Target, molybdopterin converting factor subunit 1 from Marinomonas: MHKLDVVFFASLRESLGKEKVTIELDKVTSIEEIKQAVASLLDNPDPLFEEGIQASIDYNFARDSSKVDPESVKEVAFFPPVTGG

Starting design, a 71-residue minibinder: MSPEERDEYREYLLQQIQMLRQMIYAVRGDVKELKRKGADPATIRRHERFLERLIIPAKEYIEELKELEAQ

A model of the two together, with the target as the first chain:
């Protein structure tokens, strides 16, 4: 089991009401699967599943299909879609 | 590296740079807003450190792209 910090920025952080959630992973896991795991820890996870939500794996751009190896990855971040506001 | 591999690597670098710039923009907005609201200094510092951490790979990808184009 490895701990992974999942952080949220900008309007996504505000909509979710949290800036960070910590989860435990024991295997290589996709960003999509991480969203599902994080969703179970949030009161209102809907904003995390909006179209255009962006992710980073240890400060590098990642897609929903990107894989996270919990032995080497320390942090995943989610950002709101690119909008005017 | 084959021409096809070079093209794929260039597209990968461009994608990384573009997305990191958008993320940097978002975090910079957070820092600006937190400062405007008089948020806790530790929270502001945490966002500033995350911003600094995003900039490092962005610069590395830009330098890698410059080297790739100089071949």
């Amino acid at each position: 089991m490895h701990k992974l910090d999942v952080v949220f920025f900008a309007s996504l952080r505000e909509s979710l009401g949290k800036e960070k959630v910590t989860i435990e992973l024991d295997k290589v896991t996709s960003i999509e699967e991480i969203k599902q795991a994080v969703a179970s820890l949030l009161d209102n996870p809907d904003p995390l599943f909006e179209e255009g939500i962006q992710a980073s794996i240890d400060y590098n751009f990642a897609r929903d299909s990107s894989k996270v190896d919990p032995e080497s990855v320390k942090e995943v971040a989610f950002f709101p879609p690119v909008t005017g506001g | 590296m084959s021409p096809e591999e070079r093209d794929e690597y260039r597209e990968y670098l461009l994608q990384q740079i573009q997305m990191l710039r958008q993320m940097i923009y978002a975090v910079r907005g957070d820092v600006k807003e937190l400062k405007r609201k008089g948020a806790d200094p530790a929270t502001i510092r945490r966002h500033e450190r995350f911003l600094e951490r995003l900039i490092i790979p962005a610069k590395e990808y830009i330098e890698e792209l410059k080297e790739l184009e100089a071949q």

The site spans target strand residues F9, Q54, S56, E75, A77 and F79, loop residues including A10, E19, Y59, N60, F61 and V82, and helical R13. The binder meets it with two helices, helix 1 using residues between Q15 and D30, and helix 2 residues between R46 and Y61. All structures and binding effects here are computed estimates that would need confirming by experiment.

## M23->H and L54->V

Together, M23->H and L54->V yield a binder predicted to grip the target less firmly than the starting design. Binder M23 lies against target S56, F61 and F79, and L54 against target Y59. The variant cannot be placed reliably, so its contacts are unknown. A polar ring and a shorter side chain may both suit this aromatic surface poorly, but their effects cannot be separated.

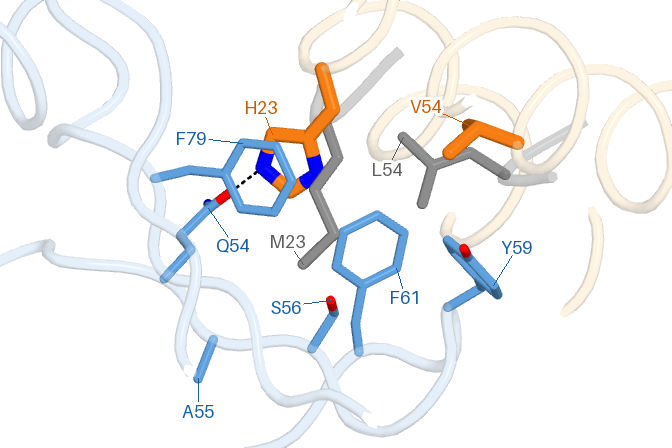
M23->H and L54->V near target Y59, F61 and F79, with old side chains gray, new ones orange and target residues blue. Throughout, dashed lines are the polar contacts of just the one model drawn; the description keeps to bonds found in a majority of the models.

## F50->L

With F50->L, predicted binding deteriorates. Binder F50, on helix 2, nestles among target F9, Y59, E75, A77 and F79. The leucine variant has no dependable pose. Leucine is still hydrophobic, so what is missing is probably the breadth of a flat aromatic ring.

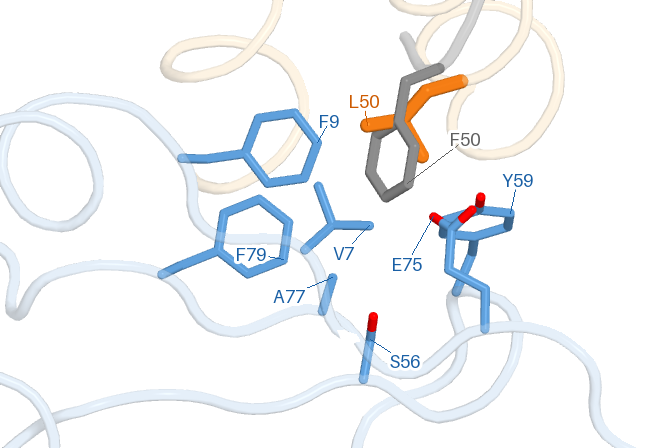
F50->L among target F9, Y59, A77 and F79.

## D30->N

In the D30->N variant, the modelled hold on the target is weaker. Binder D30, on helix 1, rests on target A10, hydrogen bonds to its backbone and forms a salt bridge with target R13. The variant's position is uncertain. Asparagine keeps the size but drops the charge, which suggests that the salt bridge matters.

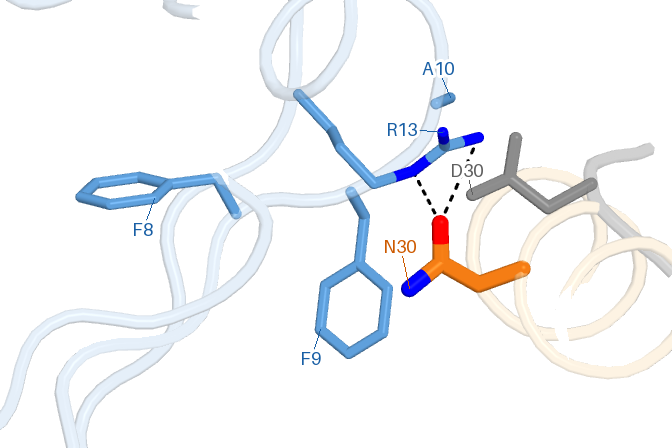
D30->N beside target A10 and R13.

## Q15->G and D30->S

The variant with Q15->G and D30->S is predicted to bind worse, and its placement is unresolved. Glycine removes the side chain that leans on target F61 and tends to loosen helices, while serine cannot form a salt bridge with target R13. Either could be responsible.

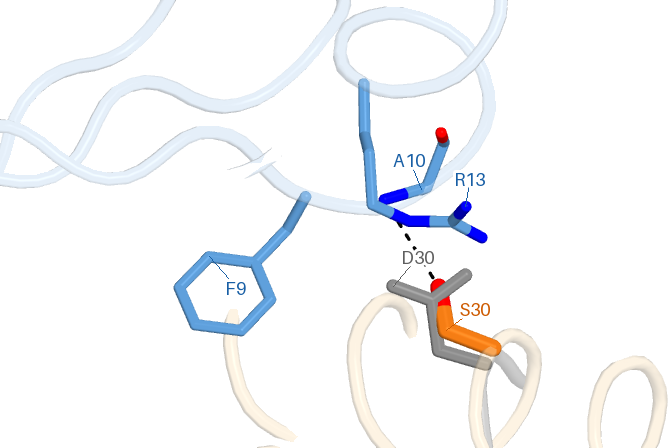
D30->S near target F9, A10 and R13.

## A26->V

A26->V greatly improves predicted binding. Binder A26, on helix 1, only grazes target A10 and F79, whereas valine sits against target P80. Its two extra methyl groups probably fill a gap with nonpolar surface. This variant becomes the working design.

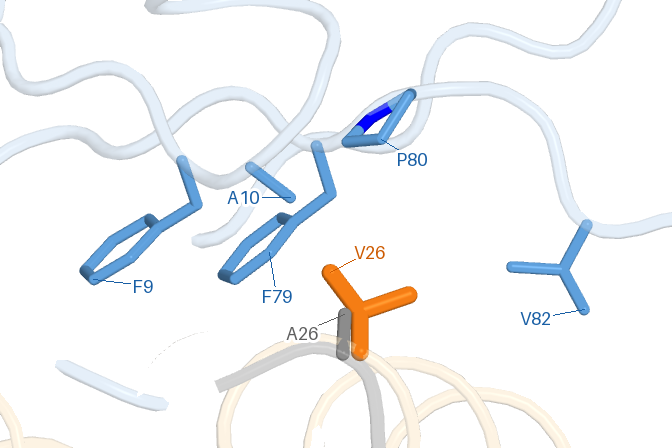
A26->V near target A10, F79 and P80.

## V27->S and R53->L

V27->S with R53->L yields a binder expected to grip far less firmly than the working design. Binder V27 covers target F9 and F79, and R53 lies along target Y59. No trustworthy pose emerges. Serine would put a hydroxyl against the phenylalanines, and leucine lacks arginine's reach and charge, so either may contribute.

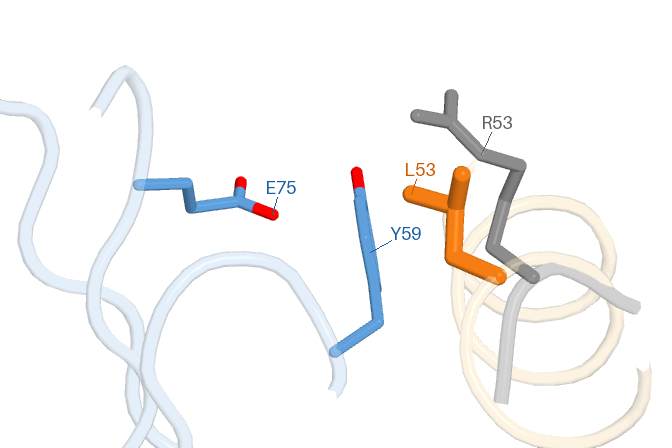
R53->L near target Y59 and E75, with the variant laid onto the earlier design's pose.

## D30->E

With D30->E, computed binding deteriorates sharply. Glutamate keeps aspartate's contacts with target A10 and R13, but binder V26 comes away from target P80. The extra methylene may nudge helix 1 out of place, so charge alone does not seem sufficient here.

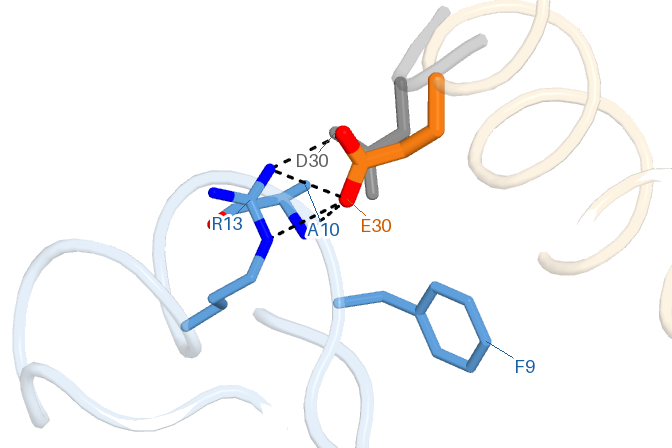
D30->E beside target A10 and R13.

## Q22->K and R46->Q

In the variant with Q22->K and R46->Q, the predicted hold is weaker. Binder Q22 only brushes target V82 in the working design, and lysine settles against it. On helix 2, glutamine gives up the salt bridge from R46 to target E19 and finds no lasting partner. That loss may outweigh the new packing, though neither replacement is tested alone.

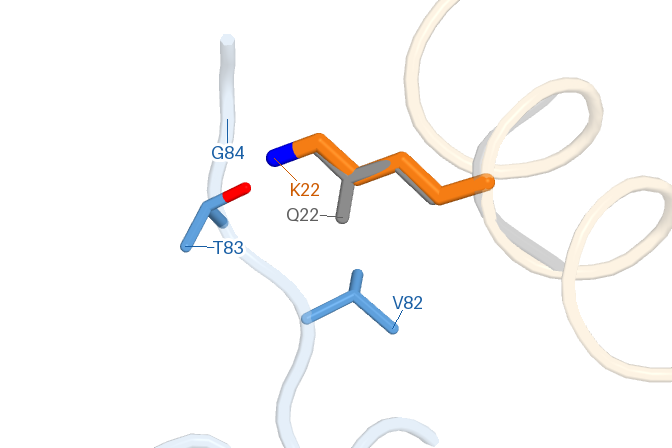
Q22->K near target V82, T83 and G84.

## Y12->E

The Y12->E variant is predicted to bind better. Neither side chain at this helix 1 position touches the target consistently, so direct contacts do not explain the gain. Attraction to nearby target R63 is one possibility. E12 joins V26 in the working design.

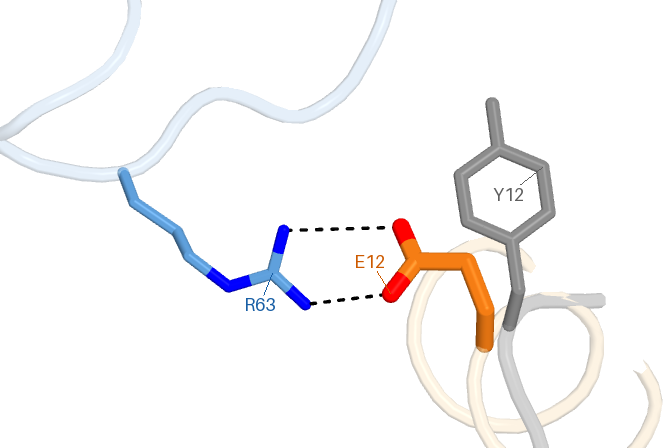
Y12->E with target R63.

## V26->A

V26->A greatly weakens predicted binding. The restored alanine loses target P80 and merely skims target A10 and F79, while binder Q16 loses its hydrogen bond to the target F61 backbone. This reversal supports the idea that position 26 needs valine's extra bulk.

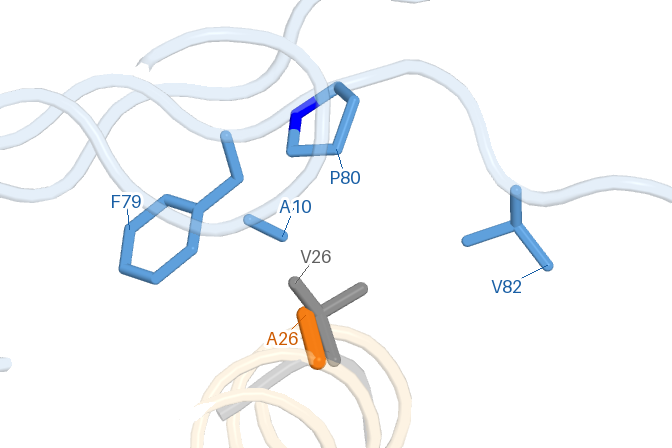
V26->A near target A10, F79 and P80.

## R46->F

R46->F yields a binder modelled to grip about as firmly as the working design. The salt bridge to target E19 gives way to packing on target V7, and binder V26 picks up target F79. Nonpolar contact apparently makes up for the lost charge pair. The working design keeps R46.

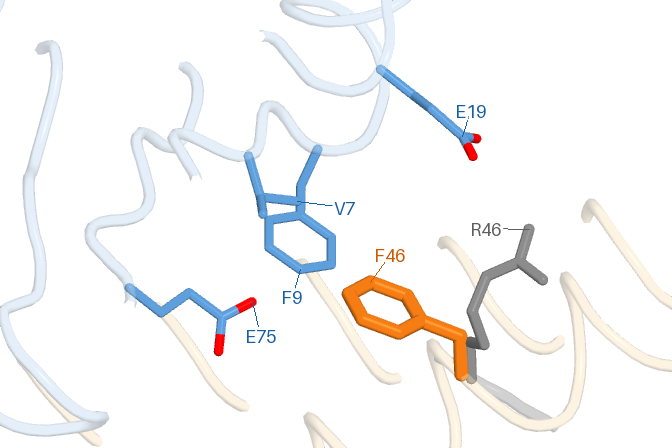
R46->F near target V7 and E19.

## E12->R and F50->Q

With E12->R and F50->Q, predicted binding deteriorates steeply. R12 makes only glancing contact with target N60. Q50 stays on target F9 and hydrogen bonds to the backbone of target F8 and A10, but leaves target Y59, A77 and F79.

The whole binder shifts. Its Q16 gains target N60 and its M19 gains target S56 and F79, while Q15 loses target F61 and R63, and Q16 loses its bond to the F61 backbone. Removing the ring is a plausible cause, but the charge reversal at position 12 may share the blame.

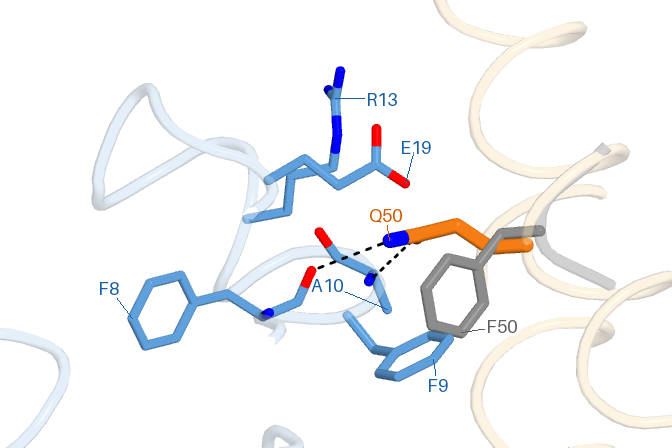
F50->Q near target F8, F9 and A10, with the old binder laid onto the new pose.

## V31->A

In the V31->A variant, the computed hold is essentially unchanged. Neither side chain at this helix 1 position keeps contact with the target. Binder Q16 loses its bond to the target F61 backbone and P57 leaves target Y59, apparently at little cost. V31 is retained.

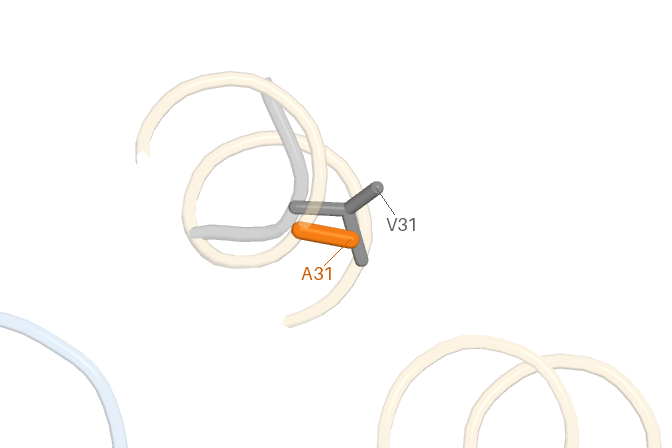
V31->A, with no target residue close enough to draw.

## D30->E with E12 in place

The D30->E variant of the current working design is predicted to bind far worse. Glutamate again keeps target A10 and R13, and binder V26 gains target F79. However, binder H47 loses a hydrogen bond to target R13, and the Q16 and P57 contacts lost with V31->A disappear here too. The longer side chain may disturb the arrangement around R13, though the contacts lost differ between the two glutamate designs.

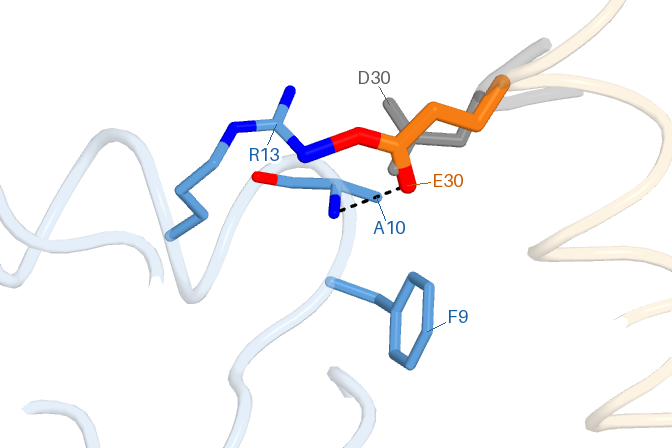
D30->E near target F9, A10 and R13.

## F50->H

F50->H severely weakens predicted binding. Histidine keeps target F9 and Y59 and hydrogen bonds to target E75, but loses target A77 and F79. Binder L54 gains contact with target F79. As with leucine, a smaller side chain seems unable to fill this space, and the new polar bond does not compensate.

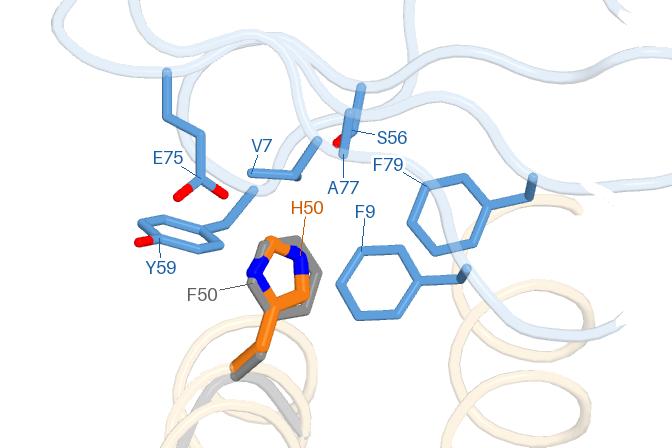
F50->H among target F9, Y59, E75, A77 and F79.

## D30->W and T43->P

D30->W with T43->P yields a binder predicted to grip much less firmly. Tryptophan spreads over target A10, S11 and E14, giving up the backbone hydrogen bond and salt bridge. Binder position 43 goes from grazing target E19 to grazing target R13. Binder V27 leaves target F9, H47 trades target R13 for the A10 backbone, and M19 gains target Q54. Losing aspartate fits the earlier results, but proline may also distort helix 2.

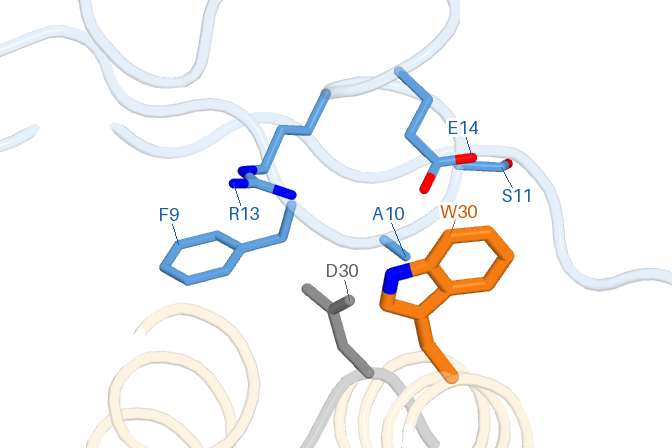
D30->W near target A10, S11, R13 and E14.

## M19->I and M23->S

With M19->I and M23->S, modelled binding deteriorates markedly, and the pose becomes uncertain. In the working design both methionines on helix 1 touch target F61, and M23 also reaches target S56 and F79. Branched isoleucine and small, polar serine probably cover these rings less well, though their separate effects are unknown.

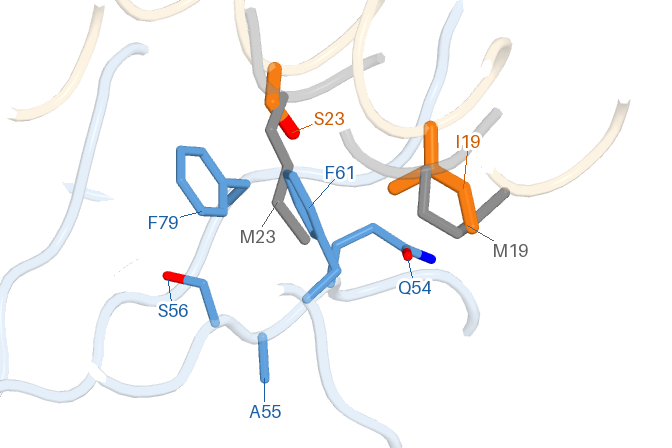
M19->I and M23->S near target S56, F61 and F79.

## Q15->L and P57->A

In the variant with Q15->L and P57->A, the predicted hold is stronger. Leucine stays against target F61 but gives up glutamine's hydrogen bond to target R63. Binder P57 rests on target Y59, which alanine scarcely reaches. Binder M19 gains target Q54, and Q22 leaves target V82. Leucine may suit the aromatic ring better, and alanine may regularize helix 2, but neither can be credited alone. Both are carried forward.

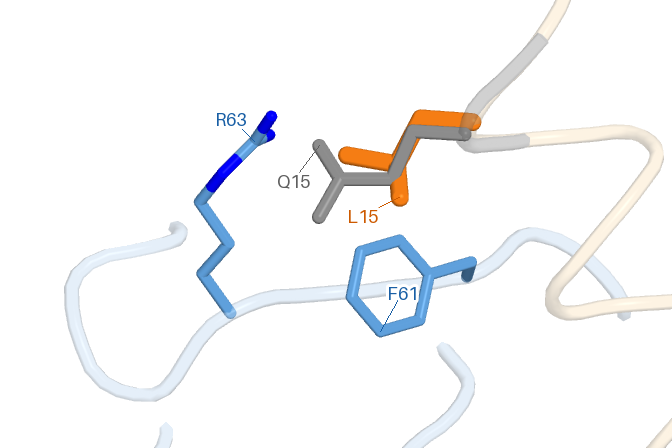
Q15->L beside target F61 and R63.

## The resulting binder

The best design overall carries Y12->E, Q15->L, A26->V and P57->A: MSPEERDEYREELLLQIQMLRQMIYVVRGDVKELKRKGADPATIRRHERFLERLIIAAKEYIEELKELEAQ

It is predicted to bind far better than the starting design, with a confidently modelled interface in which binder E12 now forms a salt bridge with target R63.

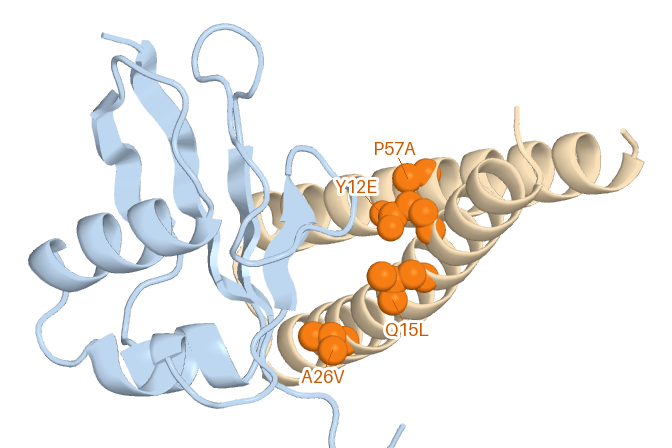
The final complex, with the target pale blue, the binder pale orange and side chains that differ from the start as orange spheres.

## What the target wants

The predictions favor nonpolar coverage of the target's aromatic residues. Binder F50 fills the space among target F9, Y59, A77 and F79, and binder V26 supplies bulk against target P80. Around them, binder L15, M19, M23, V27 and L54 cover target F61, F79, F9 and Y59, although these positions are only tested in pairs.

Among charged residues, the predictions favor aspartate at binder position 30, facing target A10 and R13, and glutamate over tyrosine at position 12, near target R63. Binder position 46 accepts arginine or phenylalanine, and position 31 tolerates alanine.

They argue against smaller or polar side chains at binder position 50, alanine at 26, and any lengthening or neutralizing of D30. With less certainty, they also discourage polar replacements at 23 and 27.